# Substitutions in an antibody Fv against a cyanobacterial EF-hand protein

A single glutamate stood out at this site: it projected from a target helix into a cluster of serine, leucine and tyrosine side chains on the antibody's second heavy-chain loop. The target was an EF-hand domain-containing protein from unclassified Leptolyngbyaceae, possibly just one domain of it. Nothing was measured in the lab, and every structure and outcome here was computed.

Target sequence: MLEEENLLQIIHRRLSADAQARLSYLRQRNEDGEITEMEHQELLNYVGRVEQQDVERTEALVRLAQVRGVELREFLENGEYL

Starting Fv: VH: QVQLQESGPGLVAPSQSLSITCTVSGFSLSSTRVNWVRQPPGKGLEWLGMISKLGLGYYNSALKSRLSISKDNSKSQVFLKMNSLHTDDTARYYCARQEYFSLRYWGQGTTVTVSS VL: DIVLTQSPASLSASVGETVTITCRASGNSLALLAWYQQKQGKSPQLLVYYADSLADGVPSRFSGSGSGTQYSLKINSLQPDDFGSYYCQHNYPTSTFGGGTKLEIK

This is the structural model for those sequences.
């Protein structure tokens, strides 16, 4: 049961609201062509953190499906997890 | 409906660079991952790399020094660039949309021949 | 990087037979493994994802199985349309393909 609790903790991990807002701002600056060099480096750091969290979340979801004995397709019926 | 189409140069000389464009329709590049795969004549499939939803490139480690993958979400285009071509780079090049950790939708591929 | 060892490299079988193709991973693939069929001159087509989930439109005589480092594709009651090449793929977080299996009908 501790294993399942640890998996759920990883699955629910998110950037803080402030970090998510900052990331959204930086992405918009980049798309608009106004991003500074300093801001672009900050954007790359956030993208790296988000991608790593997505990898960890994906592994945790697959392991949780195995722990619960459910098929991955039905467990991940909402393909937007991935 | 989901479609991908590759467009490349056909014939390229050794030591030059290869540029291939994958034009997509029926989905947004900001919400999905697109992979590049090649197949030399008579041989198996070789994964080249992938561009993530947020624009981060992942590459086959054996080819990483020569590869660059980028995209333009507003043009619905993904780009593959490979430098320092060898005749062994002769292959059919595919782009494919990732879904559920698999490549569900494939382009028809474009053949690139590397020859003098 | 995960390395996939696919076997056999080639296989001949008669219509109506059942065949099994295997894919061994150098590390735990977490069942994030797919199977593809490729007919000569065509793009690959997805058969199985998540090791055992059939893609839409794939006949039920195809089935995938496995976990950890051992995975299989089984084709029951072979039909003439089933010959071609088959590939396994691990896709997490980077990707690799198996070496392929050429299935020829006797």
């Amino acid at each position: 049961m501790l294993e399942e609790e640890n998996l759920l903790q990883i699955i629910h991990r998110r950037l803080s609201a402030d970090a998510q807002a900052r990331l959204s701002y930086l992405r918009q600056r980049n798309e608009d062509g106004e991003i500074t060099e300093m801001e672009h480096q900050e954007l790359l750091n956030y993208v790296g953190r988000v991608e790593q969290q997505d990898v960890e979340r994906t592994e945790a979801l697959v392991r949780l499906a195995q722990v619960r004995g459910v098929e991955l397709r039905e467990f991940l019926e909402n393909g937007e997890y991935l | 409906q989901v479609q991908l189409q590759e467009s490349g140069p056909g014939l390229v000389a050794p030591s030059q660079s290869l540029s291939i464009t994958c034009t997509v329709s029926g989905f947004s590049l900001s919400s999905t991952r697109v992979n590049w795969v090649r197949q030399p004549p008579g041989k198996g499939l070789e994964w080249l790399g992938m561009i993530s939803k947020l624009g981060l490139g992942y590459y086959n480690s054996a080819l990483k020094s020569r590869l660059s993958i980028s995209k333009d979400n507003s043009k619905s285009q993904v780009f593959l660039k490979m430098n320092s071509l060898h005749t062994d780079d002769t292959a059919r090049y595919y782009c494919a949309r990732q879904e559920y950790f698999s490549l569900r939708y494939w382009g028809q591929g474009t053949t690139v021949t590397v020859s003098s | 990087d995960i390395v996939l060892t696919q076997s056999p490299a080639s296989l001949s079988a008669s219509v109506g037979e059942t065949v099994t193709i295997t894919c061994r991973a150098s590390g735990n693939s977490l069942a994030l493994l797919a199977w593809y069929q490729q007919k000569q001159g065509k793009s690959p087509q997805l058969l199985v994802y998540y090791a055992d989930s059939l893609a839409d439109g794939v006949p039920s005589r195809f089935s995938g199985s496995g976990s950890g480092t051992q995975y299989s594709l089984k084709i029951n009651s072979l039909q003439p349309d089933d010959f071609g090449s088959y590939y396994c793929q691990h896709n997490y977080p980077t990707s690799t393909f198996g070496g392929g299996t050429k299935l020829e009908i006797k």

The prefixes H: and L: mark the binder's heavy and light chains, and unprefixed residues belong to the target. Numbering is sequential along each chain and follows no antibody convention.

That glutamate, Glu51, was hydrogen-bonded to H:Ser52 and H:Tyr58. Nearby, H:Arg33 formed a salt bridge with Asp54, while the light chain lay across Val55, Thr58, Glu59 and Val62 and reached Leu72, Arg73 and Leu76. Each trial was compared with the reference, the best design up to that point.

## Trial 1: H:Y100G + L:Y50D + L:S53L

This combination was expected to weaken binding greatly. L:Tyr50 in CDR-L2 had rested against Leu72, Arg73 and Leu76, whereas H:Tyr100 only grazed Glu77 and L:Ser53 only grazed Arg73. The variant could not be placed reliably. Putting a charged aspartate beside leucines was a plausible cause, although no substitution was isolated.

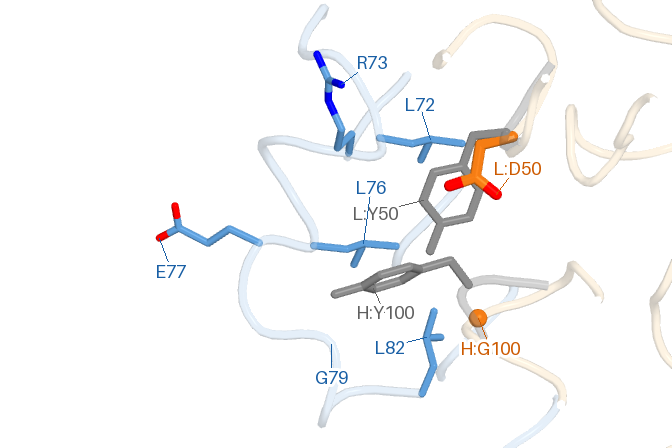
L:Y50D and H:Y100G near Leu72, Arg73, Leu76 and Glu77, with old side chains gray, new ones orange and target residues blue. Each close-up shows one of several predicted models, with close polar atoms joined by dashes; some don't hold up in repeat predictions, and the text doesn't count them.

## Trial 2: H:L54I + L:Y92P

The computed guess was that this pair made binding far weaker. H:Leu54 in CDR-H2 had nestled against Arg27, Val47 and Val50. L:Tyr92 in CDR-L3 had covered Val55, Thr58 and Glu59, hydrogen-bonding to the target backbone. No dependable pose emerged, perhaps because proline removed the ring and constrained the loop, or because isoleucine branches closer to the backbone than leucine.

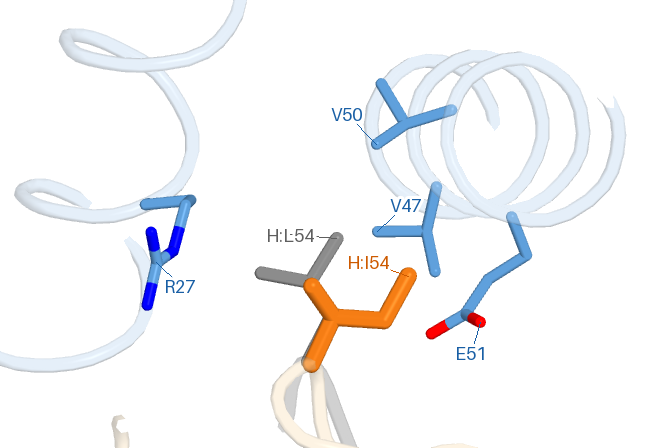
H:L54I beside Arg27, Val47 and Val50.

## Trial 3: H:S52D + L:L30Y

The predicted affinity of this variant came out far behind the reference. H:Ser52 had hydrogen-bonded to Glu51, and L:Leu30 in CDR-L1 had leaned on Glu59. The new arrangement was uncertain. Aspartate could have repelled Glu51, though the bulkier tyrosine may also have contributed.

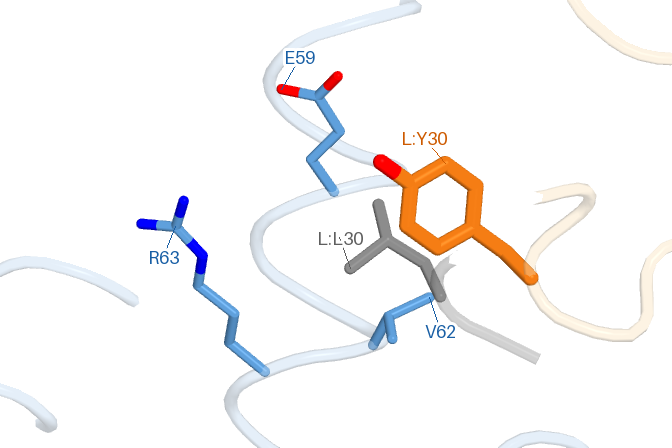
L:L30Y near Glu59, Val62 and Arg63.

## Trial 4: H:L56F + L:Y50G

These substitutions were predicted to give a much worse binder, with no convincing pose. H:Leu56 had lain against Glu51, and phenylalanine kept that position hydrophobic. Glycine, however, left no side chain to cover Leu72, Arg73 and Leu76, making it the likelier culprit.

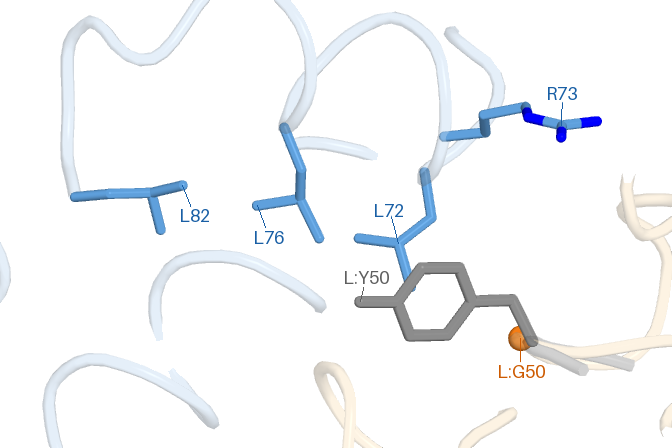
L:Y50G near Leu72, Arg73 and Leu76.

## Trial 5: L:Y92F

Modelled alone, L:Y92F appeared to enhance binding greatly. Phenylalanine stayed against Val55 and Thr58 but gave up the tyrosine's packing with Glu59 and its hydrogen bonds to the backbone of Val55 and Glu59. L:Pro93 gained contact with Val55, and L:Tyr49 left Arg73. Perhaps the ring settled better without a hydroxyl to accommodate, though the contacts hardly explained so large a gain. This variant became the reference.

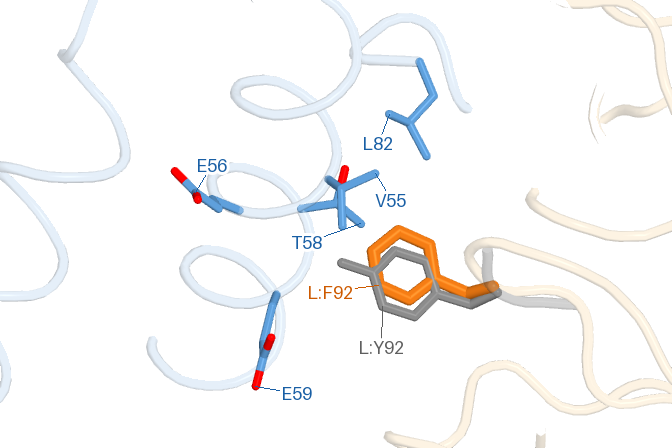
L:Y92F beside Val55, Thr58 and Glu59.

## Trial 6: L:L30T

Owing to L:L30T, the modelled complex weakened sharply. L:Leu30 now spanned Glu59 and Val62, whereas the shorter threonine only brushed Glu59, and the binder shifted. In this setting, losing Val62 may have unsettled the pose.

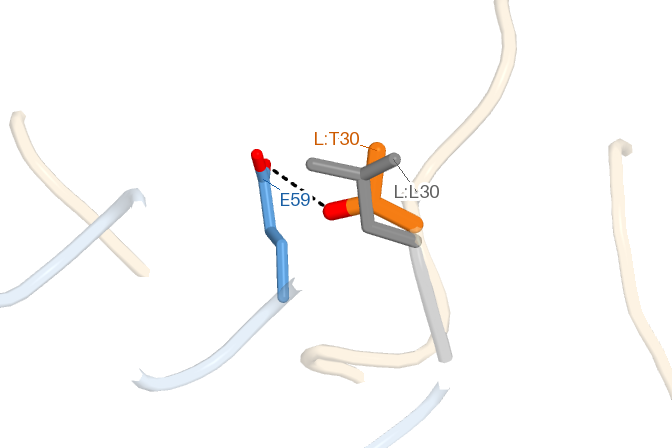
L:L30T beside Glu59.

## Trial 7: L:Y50R

L:Y50R was expected to weaken binding severely. The tyrosine had covered Leu72, Arg73 and Leu76 and hydrogen-bonded to the Leu76 backbone. With arginine, no reliable pose remained. A flexible cation was probably a poor replacement for a ring lying between leucines and another arginine.

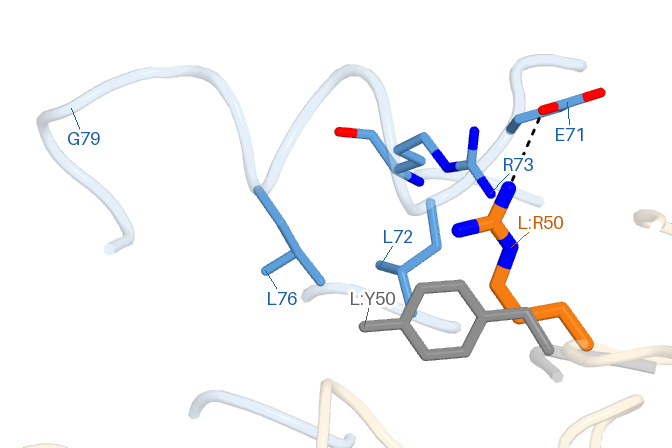
L:Y50R near Leu72, Arg73 and Leu76.

## Trial 8: H:L56Y + L:P93Y

The prediction was that this pair strengthened binding. H:Tyr56 kept the leucine's contacts with Val47 and Glu51 and added Gly48, whose lack of a side chain leaves room for a ring. Where L:Pro93 had touched only Val55, L:Tyr93 lay across Asp54, Val55 and Thr58, hydrogen-bonding to Thr58 and to both the side chain and backbone of Asp54. H:Tyr58 also gained packing against Glu51. Either new tyrosine could have helped, and both entered the reference.

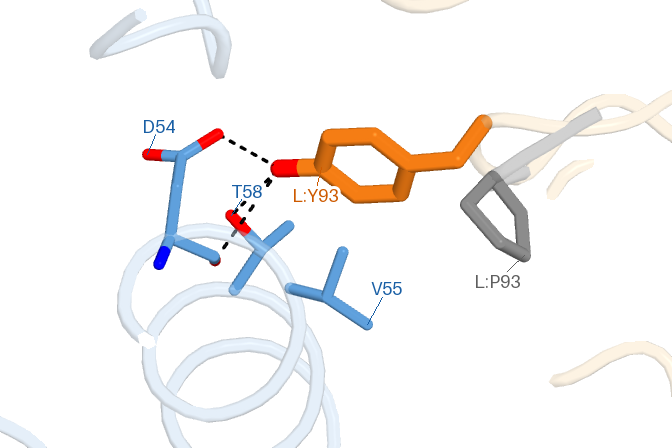
L:P93Y beside Asp54, Val55 and Thr58.

## Trial 9: H:L54V + L:L30M

Set against the reference, this variant's computed affinity fell far behind. H:Val54 retained Arg27 but lost the leucine's contacts with Val47, Val50 and Leu82. L:Met30 traded Val62 for Thr58 and Glu59. H:Tyr56 also left Gly48, and L:Leu32 left Val62, suggesting that hydrophobic packing had loosened on both chains.

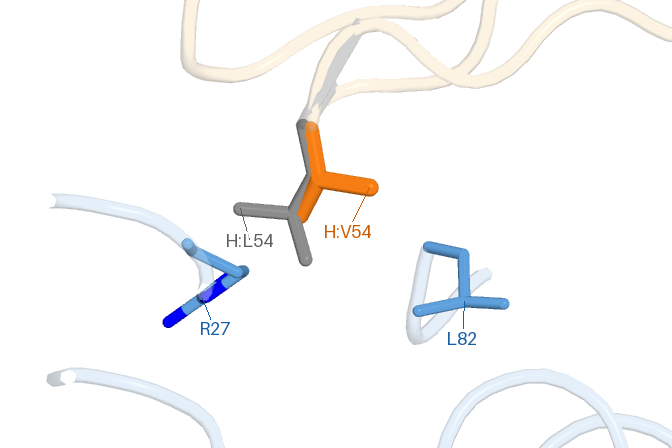
H:L54V near Arg27 and Leu82.

## Trial 10: H:Y56K + H:Y100H + H:F101H

This set probably made a far worse binder, according to the prediction. H:Tyr56 had covered Val47, Gly48 and Glu51, while in CDR-H3, H:Tyr100 met Glu77 and H:Phe101 met Thr58. The variant found no trustworthy placement. Smaller, more polar rings and a lysine may together have offered too little packing surface.

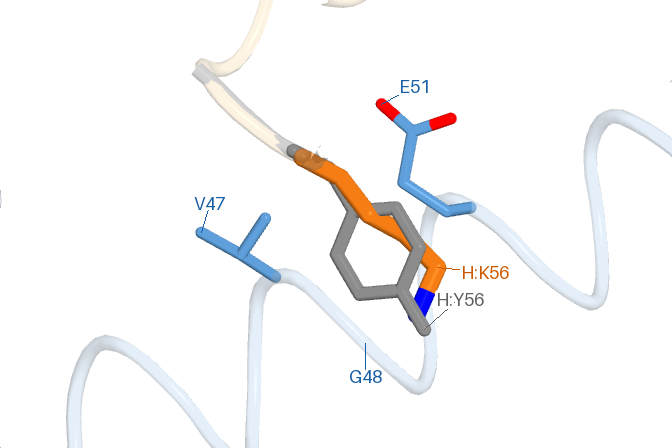
H:Y56K near Val47, Gly48 and Glu51.

## Trial 11: H:Y56K + L:L30S + L:L32D

When modelled, this combination appeared to impair binding badly, leaving the pose unresolved. It removed the ring over Val47 and Gly48 along with both CDR-L1 leucines touching Val62. Polar and charged replacements seemed ill-suited to these nonpolar spots, though their separate effects were unknown.

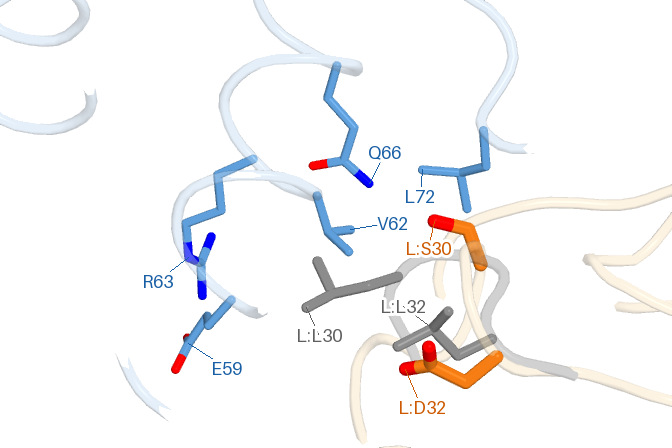
L:L30S and L:L32D near Glu59, Val62 and Leu72.

## Trial 12: H:F101K

With H:F101K, the predicted complex weakened. The phenylalanine had sat against Thr58, whereas lysine formed a salt bridge with Glu80, and the binder moved. H:Tyr56 gained Leu44, H:Tyr100 gained a backbone hydrogen bond with Asn78, and L:Leu30 gained Glu59. However, H:Arg33 lost Asp54, H:Ser52 lost Glu51 and H:Leu54 lost Val50. The new charge pair apparently did not repay these losses.

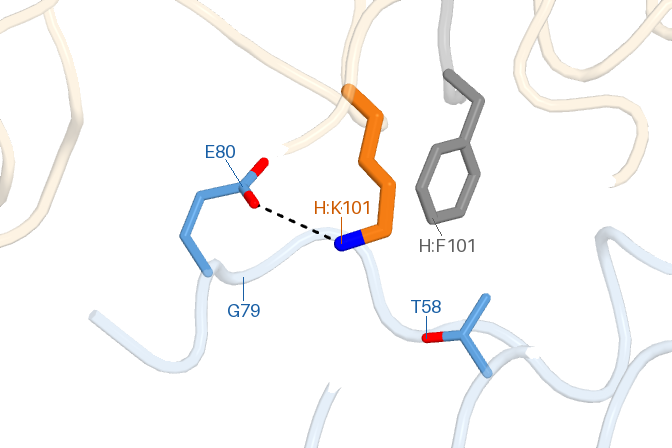
H:F101K near Thr58 and Glu80.

## Trial 13: H:Y100I + L:L32Y

This pair was expected to reduce binding drastically. H:Tyr100 had rested on Glu77 and L:Leu32 on Val62, but the variant could not be positioned with confidence. Isoleucine may have fitted poorly against the glutamate, or tyrosine may have crowded the valine.

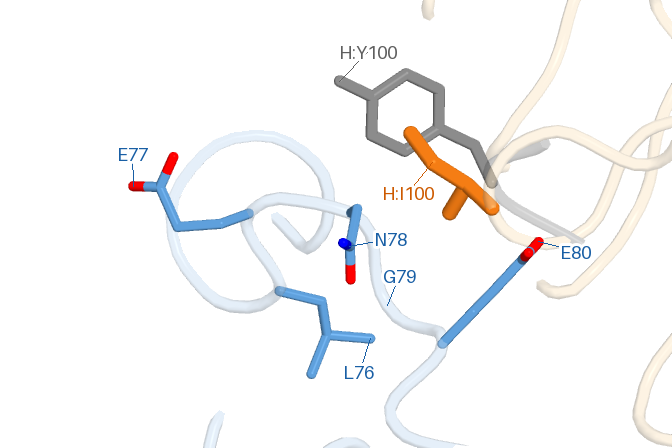
H:Y100I near Leu76, Glu77 and Glu80.

## Trial 14: L:L30T + L:A31D

The computed guess was that these substitutions left binding about unchanged, so the reference stayed. This time L:Thr30 kept the leucine's contact with Val62. L:Asp31 only skimmed Leu72, as alanine had, and L:Leu32 moved from Val62 to Leu72. The contrast with trial 6 suggested that threonine's effect depended on the surrounding residues.

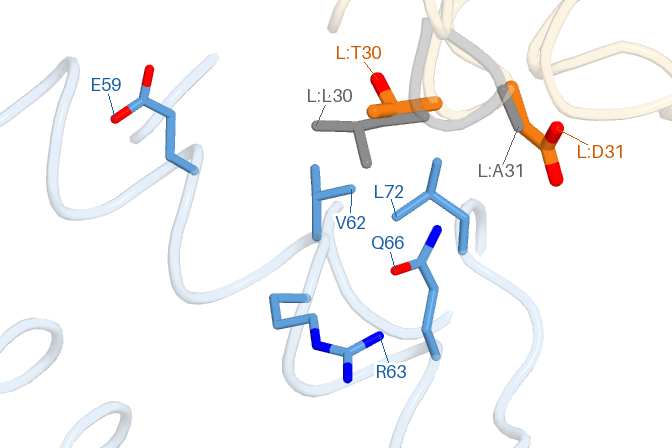
L:L30T and L:A31D near Glu59, Val62 and Leu72.

## Trial 15: H:R33S + H:L54W + L:Y50F

The predicted affinity came out far below that of the reference. H:Arg33 in CDR-H1 had bridged to Asp54 and Glu80, but serine made no lasting contact. H:Trp54 kept Val50, reached Leu23 and hydrogen-bonded to Asp54, while giving up Arg27, Val47 and Leu82. L:Phe50 preserved the tyrosine's packing, and L:Tyr93 lost its packing on Thr58. The heavy-chain substitutions therefore looked the likelier causes.

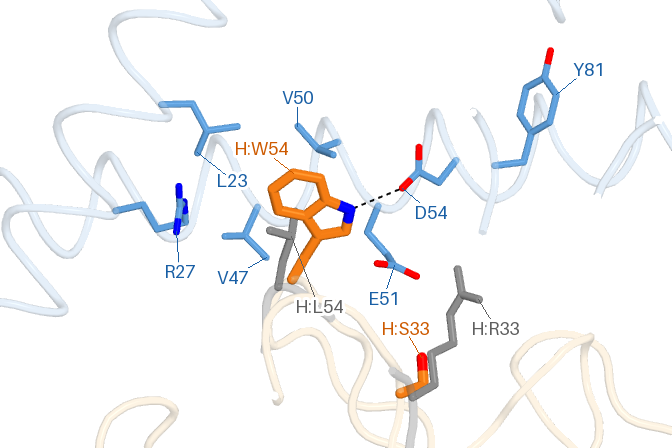
H:L54W and H:R33S near Leu23, Arg27, Val50 and Asp54.

## Trial 16: L:L30T + L:S53T + L:N91V

This set was predicted to give a better binder and became the reference. L:Thr30 held on to Val62, and L:Thr53, with its extra methyl group, settled against Arg73, which serine had only grazed. Neither L:Asn91 nor L:Val91 made steady target contact. Elsewhere, H:Tyr58 gained Val55, framework H:Asn73 hydrogen-bonded to Glu31, and L:Leu32 moved from Val62 to Leu72. The gain could not be assigned to one substitution.

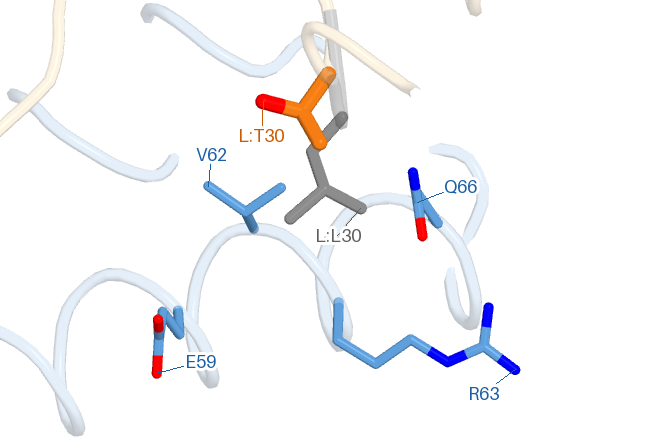
L:L30T near Glu59, Val62 and Arg63.

## The resulting design

The best design overall came from trial 16 and carried H:L56Y + L:L30T + L:S53T + L:N91V + L:Y92F + L:P93Y. Its interface was modelled with confidence, and its predicted binding was far better than that of the starting Fv.

Final Fv: VH: QVQLQESGPGLVAPSQSLSITCTVSGFSLSSTRVNWVRQPPGKGLEWLGMISKLGYGYYNSALKSRLSISKDNSKSQVFLKMNSLHTDDTARYYCARQEYFSLRYWGQGTTVTVSS VL: DIVLTQSPASLSASVGETVTITCRASGNSTALLAWYQQKQGKSPQLLVYYADTLADGVPSRFSGSGSGTQYSLKINSLQPDDFGSYYCQHVFYTSTFGGGTKLEIK

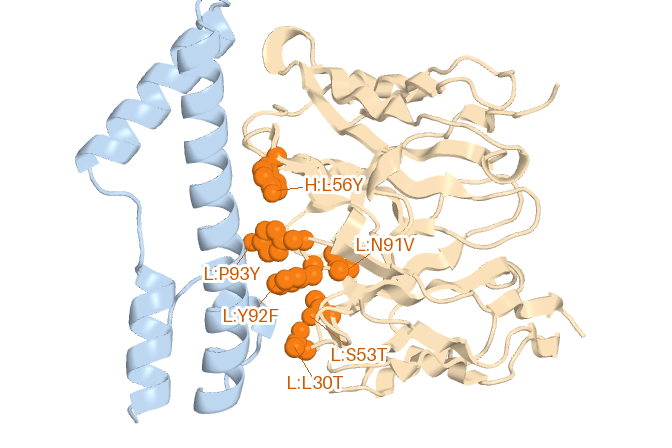
The whole final complex, with the target pale blue, the binder pale orange and side chains that differ from the start as orange spheres.

## What this target wants from a binder

The predictions favored aromatic rings along the helix running from Val47 to Val62: H:Tyr56 over Val47 and Gly48, H:Phe101 against Thr58, L:Phe92 over Val55 and Thr58, and L:Tyr93 hydrogen-bonding to Asp54 and Thr58. The best designs also kept H:Arg33 paired with Asp54, the hydroxyls of H:Ser52 and H:Tyr58 on Glu51, and H:Leu54 against Arg27, Val47 and Val50.

Around Leu72, Arg73 and Leu76, they favored the ring of L:Tyr50, flanked by L:Leu32 and L:Thr53, with H:Tyr100 nearby on Glu77. Leucine or threonine served at L:30 in designs where it reached Val62.

They disfavored charged replacements for the packing rings, most clearly at L:50 and H:101. Isoleucine, valine or tryptophan at H:54 and aspartate at H:52 also looked best avoided, although these were only tried alongside other substitutions.